Changing an antibody's interface with a chagasin-domain protein

The target was a proteinase inhibitor I42 chagasin domain-containing protein from Rhodocyclales bacteria, and the sequence used may represent just one domain. The antibody's site lay mostly on beta strands, where charged side chains alternated with small hydrophobic patches and accessible backbone.

Target sequence: MPHQRLASDIGQTCRIALPSYPGSGATWYVDSAHAPIRITLEETLPEAGRLRAGSQVFALIGDIAGDYELRFVLKRAWHKEIRNSRRIVLQVRQATLGGGGH

Starting antibody Fv: VH: QVQLLESGGKLVKPGGSLRLSCAASGFTFGNRSMIWIRQAPGKGLEWISYINSNGSSKIYADSLMGRFTISRDNAKNSLYLQMNSLRTEDTAVYYCAREFYVIIGEIVGGIKLGHWGQGTLVTVSS VL: DIVMTQSPLSLPVTPGEPASISCRSSQSLLYNNGNNLLEWYLQKPGQSPQLLIYLASNRDSGVPDRFSGSGSGTDFTLKISRVEAEDAGVYYCMQSYKYPYTFGGGTKVEIK

Here is the predicted structure of the unmutated complex.
């Protein structure tokens, strides 16, 4: 099972692009508890020819510092069969204080 | 070819309301996130609102003080901005724009605002 | 909000001469993927803004190679190696690191 590690500041929009194949009828769903991470589908990008998958672009926004494990599954609506999955480890951190030096 | 055309800008009095439209063509509108940006006469650019592809996520600049609502009708390929309780400082040209994601594999490397409409002028004056 | 500061505010330039515009952010724009989330736009007189540079240094399609962007973190520069008459207008930097996206105050490039 592939996974990614991402880091973001509190409130920063962090984006992933999950490959999709519209002809299969399957789309990506969040399959894990994700509070306090806000997860929204931002765009669905079409396939570019036979060799390039389409994409579902998700925004991930964390308002509380911490490490979070998120799981996405590729499946058809109302079906239990999982065709693929992705694990995302998102580290939400305090923004680095910029020195306002004189 | 992508086209964005704003409309609905006019002269309104303070406290009034106005709805702006942005007609989109040349791409699958329902798959794309959209934004509004404004520019007061002789001033710089201000990002004001965002809406995702299906309208379930909306973000506003704090400067709007909750007075504006972004919405979309994907069947009509149209983006809207409902503006209420208008103030003289809302006088501006209003642009709609489309976000582009820089995607490499499963990584979104950044964004760019590659397509802007021509703008529609809203004047708020007594 | 991330404050974006441009300098100079006005830049008169003789055709054929170089131009340089500075943009500074109130916090680092360097994202966890190694990219600086900074864009440059040109607004020609009477027109809507057009994208020149994204990710601090990448020219958008069709942008002439006389335009170049550089910098990292909090300090960024747009350079025009040889200014042409069609380059006149107001240049804006914008950060896309987090919402709300914010623009610099603009630099008006005038051709002498």
């Amino acid at each position: 099972m592939p996974h990614q590690r991402l880091a973001s500041d509190i409130g920063q929009t962090c984006r992933i692009a999950l490959p999709s194949y519209p002809g299969s009828g399957a789309t990506w769903y969040v399959d894990s508890a994700h509070a306090p991470i806000r997860i929204t589908l931002e765009e669905t990008l079409p396939e570019a020819g036979r060799l390039r998958a389409g994409s579902q672009v998700f925004a991930l926004i964390g308002d509380i510092a911490g490490d979070y494990e998120l799981r996405f599954v590729l499946k058809r609506a109302w079906h239990k069969e999982i065709r693929n999955s992705r694990r995302i480890v998102l580290q939400v951190r305090q923004a680095t204080l910029g020195g306002g030096g004189h | 070819q992508v086209q964005l055309l704003e409309s609905g800008g006019k002269l309104v009095k303070p406290g009034g309301s106005l709805r702006l439209s942005c007609a989109a063509s040349g791409f699958t509108f329902g798959n794309r996130s959209m934004i509004w940006i404004r520019q007061a006469p002789g001033k710089g650019l201000e990002w004001i609102s965002y809406i995702n592809s299906n309208g379930s996520s909306k973000i506003y600049a704090d400067s709007l003080m909750g007075r504006f609502t972004i919405s979309r009708d994907n069947a009509k390929n149209s983006l809207y901005l409902q503006m209420n309780s208008l103030r003289t400082e809302d006088t501006a040209v209003y642009y709609c724009a489309r976000e582009f994601y820089v995607i490499i594999g499963e990584i979104v490397g950044g964004i760019k605002l590659g397509h802007w409409g021509q703008g529609t002028l809203v004047t708020v004056s007594s | 909000d991330i404050v974006m500061t441009q300098s100079p505010l006005s830049l008169p330039v003789t055709p054929g001469e170089p131009a340089s515009i500075s943009c500074r952010s109130s916090q680092s724009l360097l994202y966890n993927n190694g990219n600086n989330l900074l864009e440059w736009y040109l607004q020609k007189p009477g027109q809507s803004p057009q994208l020149l540079i994204y990710l601090a240094s990448n020219r958008d399609s069709g942008v002439p190679d006389r335009f170049s962007g550089s910098g990292s973190g909090t300090d960024f520069t747009l350079k025009i190696s040889r200014v042409e008459a069609e380059d006149a207008g107001v240049y804006y930097c914008m950060q896309s690191y987090k919402y709300p996206y914010t623009f610099g105050g603009g630099t008006k490039v005038e051709i002498k």

Residues are numbered sequentially along each chain. All structures and binding effects here were computed, and none has been checked by experiment.

At the start, the first two heavy-chain binding loops lay along target residues L41 to L45, while the third reached across target R15 and A17 to R86. The light chain met target A7, D9, Q12 and R15. Each mutant was made from, and compared with, the best design so far, called the incumbent.

Heavy-chain Y101F, in the third loop, was predicted to leave binding about the same. Phenylalanine gave up the tyrosine's hydrogen bond to target E42 but still lay against target R15, E43 and V57, suggesting that the ring mattered more than its hydroxyl. The starting design remained the incumbent.

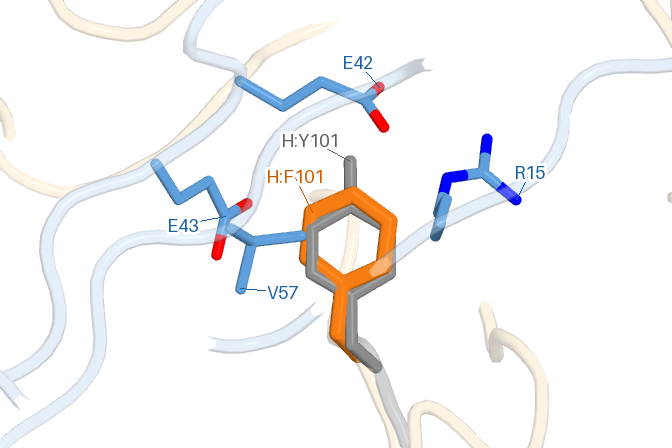
Heavy-chain Y101F is shown with the old side chain in gray, the new one in orange, and target R15, E42, E43 and V57 in blue. Here and below, any dashes link polar atoms that lie close in one sampled model; some don't hold up in repeat predictions, and the text doesn't count them.

Heavy-chain N31S/N52E was a far poorer predicted binder and was dropped. The asparagines had hydrogen-bonded to the backbone of target T44 and L41, respectively. A glutamate near target E42 might be repelled, but the mutant could not be placed reliably on the target, so the cause stayed unknown.

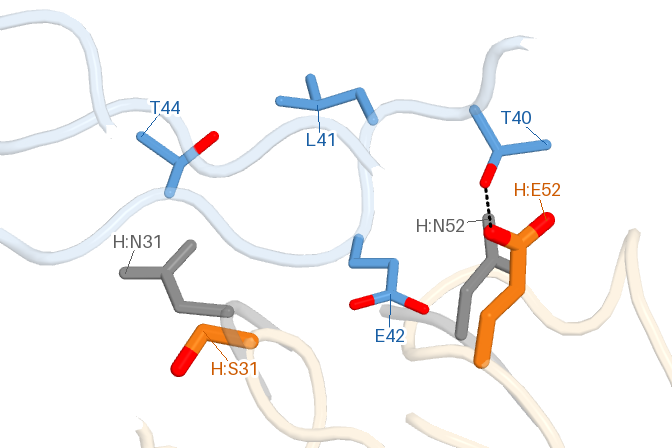
Heavy-chain N31S/N52E is shown with target T40, L41, E42 and T44.

Light-chain Y31F, in the first loop, was expected to enhance affinity and became the incumbent. Tyrosine had rested against target Q12, whereas phenylalanine only grazed target A7, Q12 and C14. These contacts hardly explained the gain, though new ones appeared elsewhere, including heavy-chain I107 against target L6 and a hydrogen bond from heavy-chain Y101 to target R15.

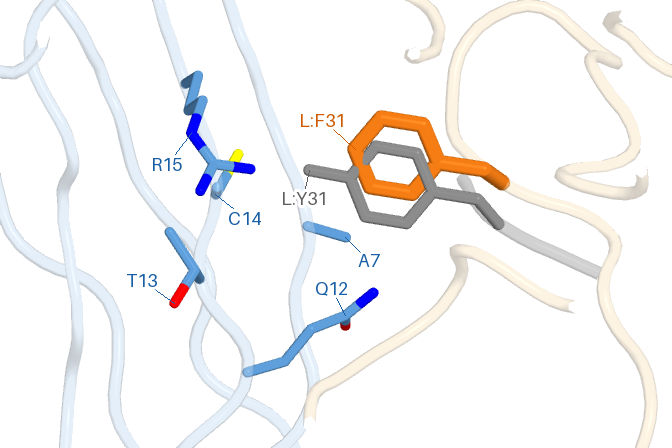
Light-chain Y31F is shown with target A7, Q12, T13, C14 and R15.

Heavy-chain Y50K, in the second loop, was predicted to strengthen binding and was carried forward. A hydrogen bond to target E42 became a salt bridge. Pairing with that acid apparently outweighed both the lysine's proximity to positively charged target R15 and the loss of a hydrogen bond between heavy-chain S33 and target E43.

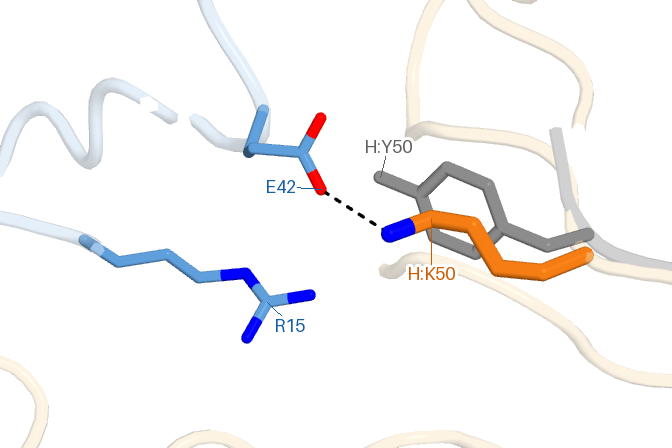
Heavy-chain Y50K is shown with target R15 and E42.

Heavy-chain S53T with light-chain Y101R was expected to reduce affinity sharply. Threonine preserved the backbone pairing with target E42 but lost serine's additional hydrogen bond to that backbone. Arginine put a positive charge beside target R15, which the tyrosine had only brushed. Either could have been costly, and neither was kept.

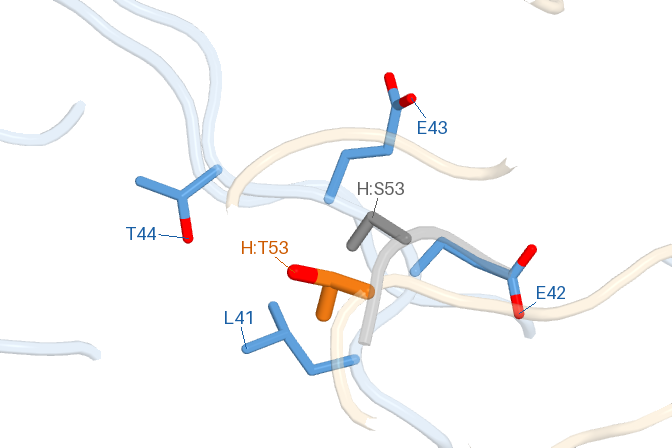
Heavy-chain S53T is shown with target L41, E42, E43 and T44.

Heavy-chain I103L, in the third loop, was predicted to weaken binding greatly and was rejected. Both isomers touched target A17, although heavy-chain Y101 lost its hydrogen bond to target R15 in the mutant. The contacts revealed little about so large an effect, but isoleucine's branching near the backbone may have helped shape the loop.

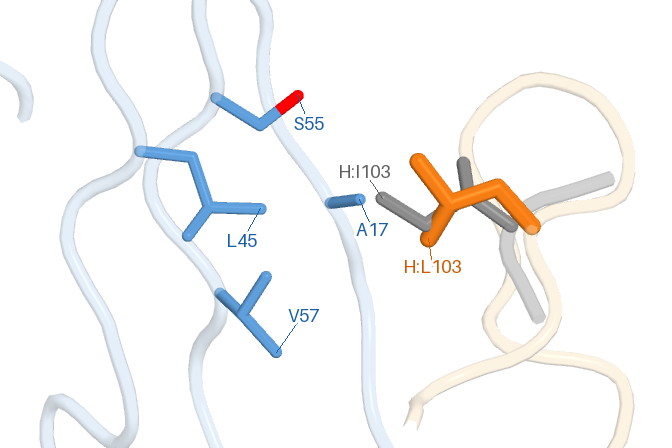
Heavy-chain I103L is shown with target A17, L45, S55 and V57.

Heavy-chain Y101T was expected to hurt, and the incumbent stood. Threonine hydrogen-bonded to target E43 and still touched V57, but lost the tyrosine's contacts with target R15 and E42. Heavy-chain R32 also lost its salt bridge to target E43. Given the result with phenylalanine, this position seemed to need a broad ring spanning the neighboring strands.

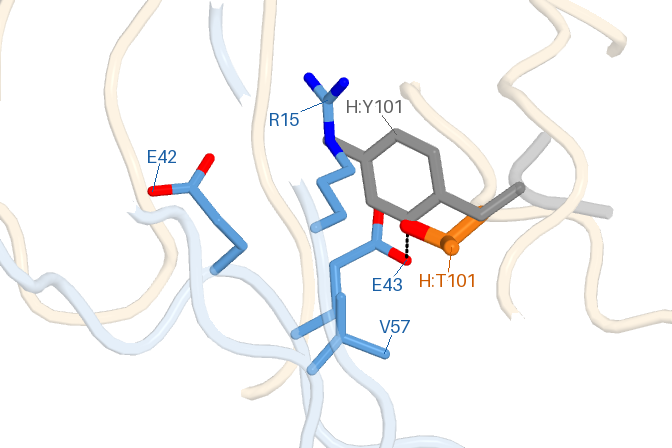
Heavy-chain Y101T is shown with target R15, E42, E43 and V57.

Heavy-chain V108W with light-chain Q27Y was a much poorer predicted binder and was discarded. Valine had lain against target R15 and paired with its backbone, while glutamine had hydrogen-bonded to target D9. The larger rings may not have fitted, but no dependable model of the complex emerged to test that idea.

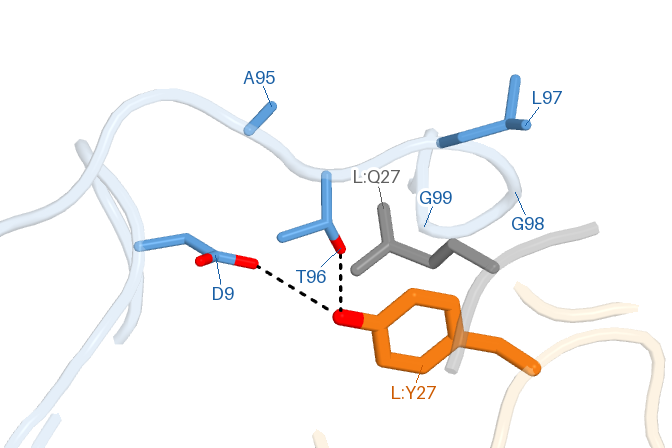
Light-chain Q27Y is shown with target D9 and A95 through G99.

For heavy-chain Y101R with light-chain Y97S, the prediction was much weaker binding, so both were dropped. Arginine formed a salt bridge with target E42 but sat close to the like charge of target R15. Serine hydrogen-bonded to target Q12 and T13 yet lost the tyrosine's contact with target D9. The new polar bonds apparently could not make up for the missing rings, though the changes could not be judged separately.

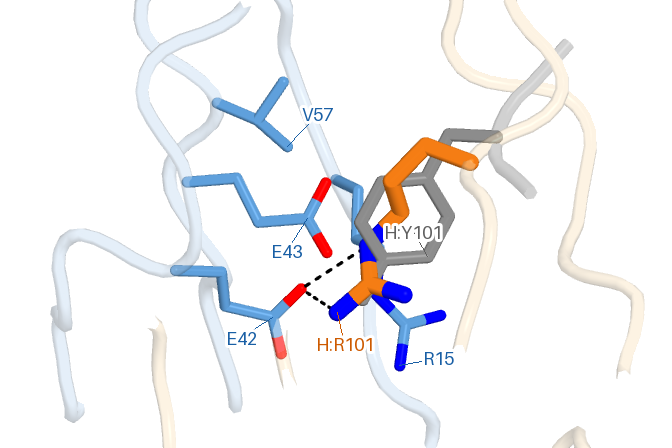
Heavy-chain Y101R is shown with target R15, E42, E43 and V57.

Heavy-chain E106D, in the third loop, was expected to hurt considerably and was not kept. Aspartate retained the salt bridge to target R86 and the backbone bond with target A17, but no longer nestled against target P19 and R86. Charge alone seemed insufficient without glutamate's extra methylene and reach.

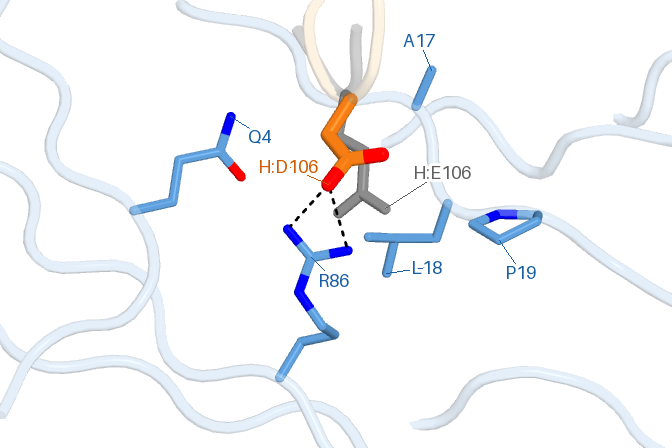
Heavy-chain E106D is shown with target Q4, A17, L18, P19 and R86.

Heavy-chain E106L with light-chain N32I was predicted to weaken binding, leaving the incumbent in place. Leucine kept the backbone bond with target A17 but lost contact with target P19 and R86, including the salt bridge. Isoleucine traded a hydrogen bond to the backbone of target A7 for nonpolar contact. Losing glutamate was a plausible cause, although this pair fared less badly than aspartate alone.

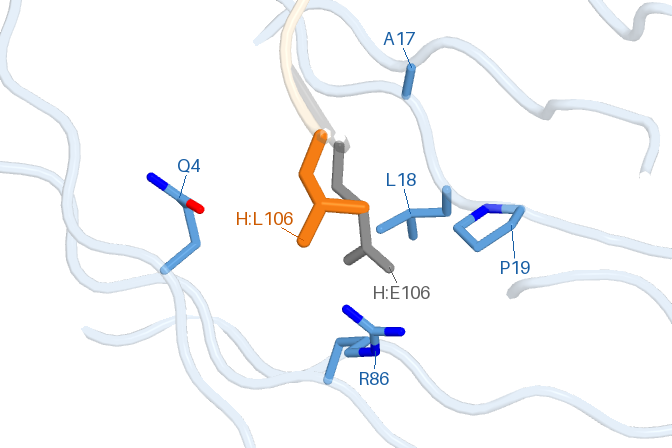
Heavy-chain E106L is shown with target Q4, A17, L18, P19 and R86.

Heavy-chain S33I with light-chain F31T was a poorer predicted binder and was set aside. Isoleucine leaned on target E42 and lost the hydrogen bond that serine's backbone had made to target E43. Threonine gave up the ring's contact with target C14 and only skimmed target Q12. Added bulk at one position or missing bulk at the other could have been responsible.

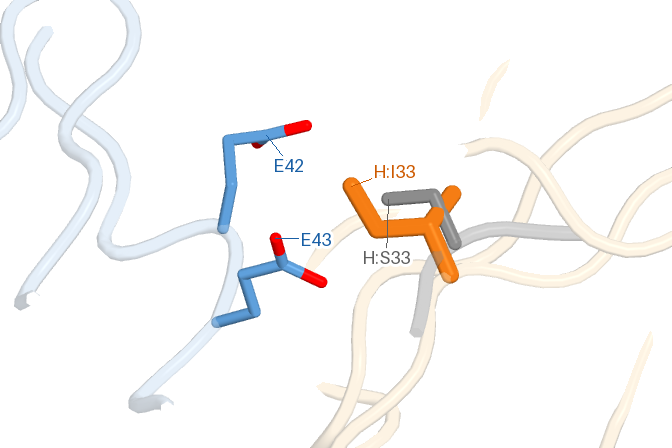
Heavy-chain S33I is shown with target E42 and E43.

Heavy-chain Y101H with light-chain S28N was expected to reduce affinity markedly and was rejected. Histidine touched the same target residues as tyrosine, but its hydrogen bond went to target E43 instead of E42, and heavy-chain S33 lost its backbone bond to target E43. Light-chain position 28 stayed peripheral, near target T96. The smaller, more polar ring may have been a poor substitute, but it was not tested alone.

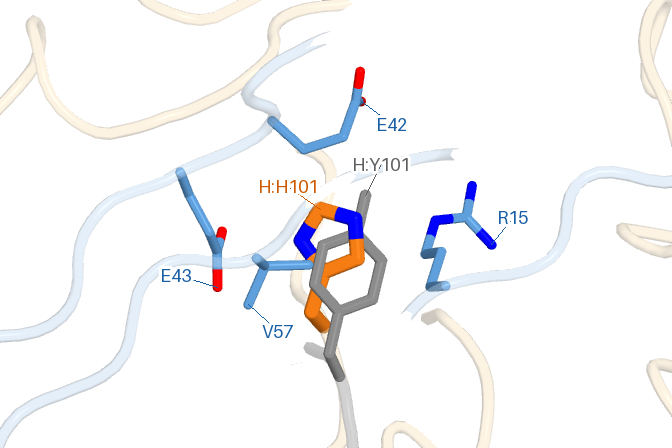
Heavy-chain Y101H is shown with target R15, E42, E43 and V57.

Heavy-chain S33N, in the first loop, was predicted to weaken binding severely and was not adopted. Its backbone bond to target E43 survived, but the salt bridges from heavy-chain R32 to target E43 and from heavy-chain K50 to target E42 disappeared. So did the bond from heavy-chain N52 to the backbone of target L41. As with isoleucine, a larger side chain seemed to disturb its neighbors.

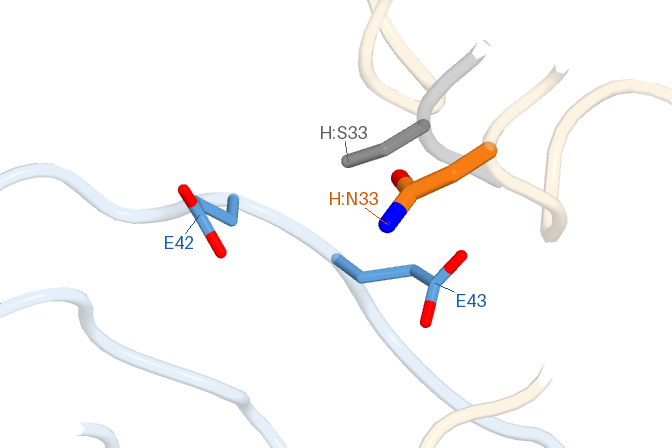
Heavy-chain S33N is shown with target E42 and E43.

Heavy-chain I103F was a far poorer predicted binder, and isoleucine stayed. The ring reached target L45 as well as A17, but heavy-chain E106 lost contact with target P19 and heavy-chain Y101 lost its hydrogen bond to target R15. Together with the leucine result, this suggested that shape counted for more than hydrophobicity here.

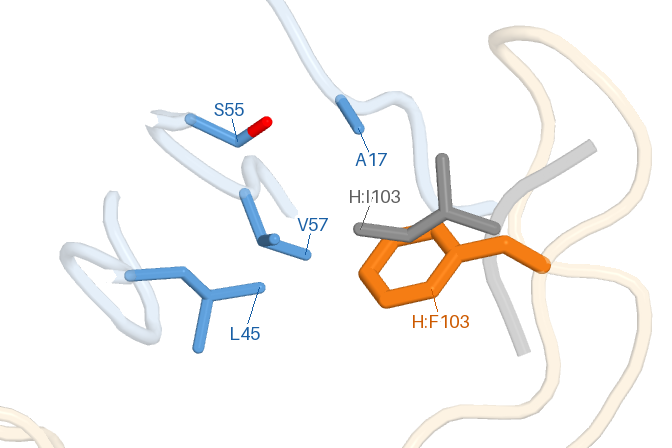
Heavy-chain I103F is shown with target A17, L45, S55 and V57.

Heavy-chain R32H, in the first loop, was expected to hurt substantially and was dropped. Arginine had formed a salt bridge with target E43 and lain along target L45. Histidine touched and hydrogen-bonded to target E43 but no longer reached L45, probably offering too little length and positive charge.

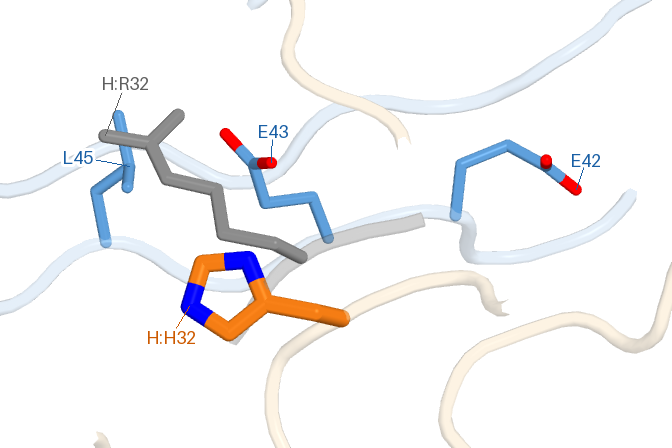
Heavy-chain R32H is shown with target E42, E43 and L45.

Light-chain Y99S, in the third loop, was expected to reduce affinity and was not retained. Tyrosine had rested on target T13 and hydrogen-bonded to target R15, whereas serine made no lasting contact. The hydroxyl was presumably useful only with a ring to carry it across the gap.

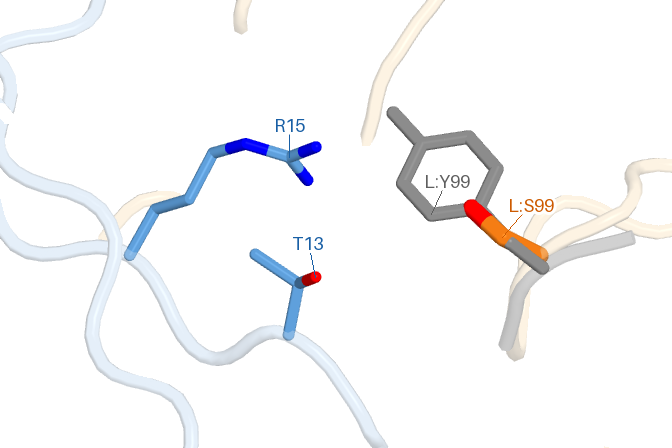
Light-chain Y99S is shown with target T13 and R15.

Heavy-chain S57R with light-chain N32Y was a better predicted binder and became the incumbent. Serine had scarcely reached the target, but arginine formed a salt bridge with target E42, hydrogen-bonded to target T13 and touched target I61, despite lying near target R15. Tyrosine gave up asparagine's hydrogen bond to the backbone of target A7 and spread across target L6, A7 and C14. Both extended the interface, and their contributions could not be separated.

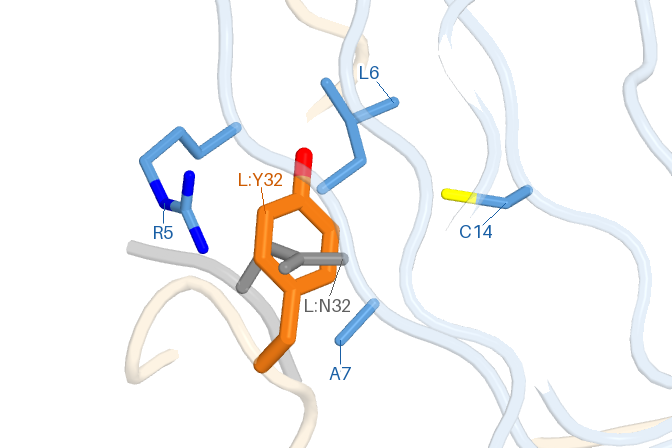
Light-chain N32Y is shown with target R5, L6, A7 and C14.

That mutant was the best design overall, carrying heavy-chain Y50K/S57R and light-chain Y31F/N32Y. It was a far better predicted binder than the starting antibody, and its interface was modeled with confidence.

Final antibody Fv: VH: QVQLLESGGKLVKPGGSLRLSCAASGFTFGNRSMIWIRQAPGKGLEWISKINSNGSRKIYADSLMGRFTISRDNAKNSLYLQMNSLRTEDTAVYYCAREFYVIIGEIVGGIKLGHWGQGTLVTVSS VL: DIVMTQSPLSLPVTPGEPASISCRSSQSLLFYNGNNLLEWYLQKPGQSPQLLIYLASNRDSGVPDRFSGSGSGTDFTLKISRVEAEDAGVYYCMQSYKYPYTFGGGTKVEIK

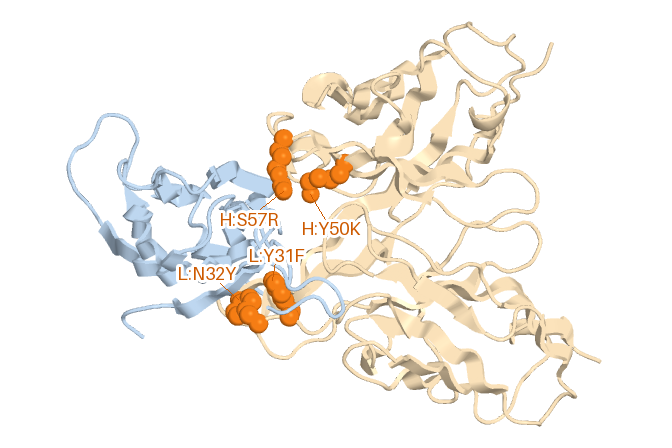
The final complex is shown with the target in pale blue, the antibody in pale orange, and side chains that differ from the start as orange spheres.

For this target, the predictions favored positive charge directed at target E42, supplied by heavy-chain K50 and, as part of a paired change, R57. Along target E42 to L45, they favored a long basic residue at heavy-chain 32 and a small serine at heavy-chain 33, with the backbone hydrogen bonds of heavy-chain N31, N52 and S53 preserved. In the third heavy-chain loop, they preferred tyrosine or phenylalanine at 101 over target R15 and V57, isoleucine at 103 against target A17, and glutamate at 106 reaching target P19 and R86. The light chain did best with aromatic residues at 31 and 32 near target L6, A7 and C14, and with tyrosines at 97 and 99 meeting target D9 and R15, though the evidence for 32 and 97 came only from paired changes.

The predictions argued against enlarging heavy-chain S33, shortening side chains that bridged to the target, and assuming that similar residues were interchangeable in the third heavy-chain loop. Positive charge near target R15 accompanied a predicted gain only when it also paired with target E42 and left the ring at heavy-chain 101 in place.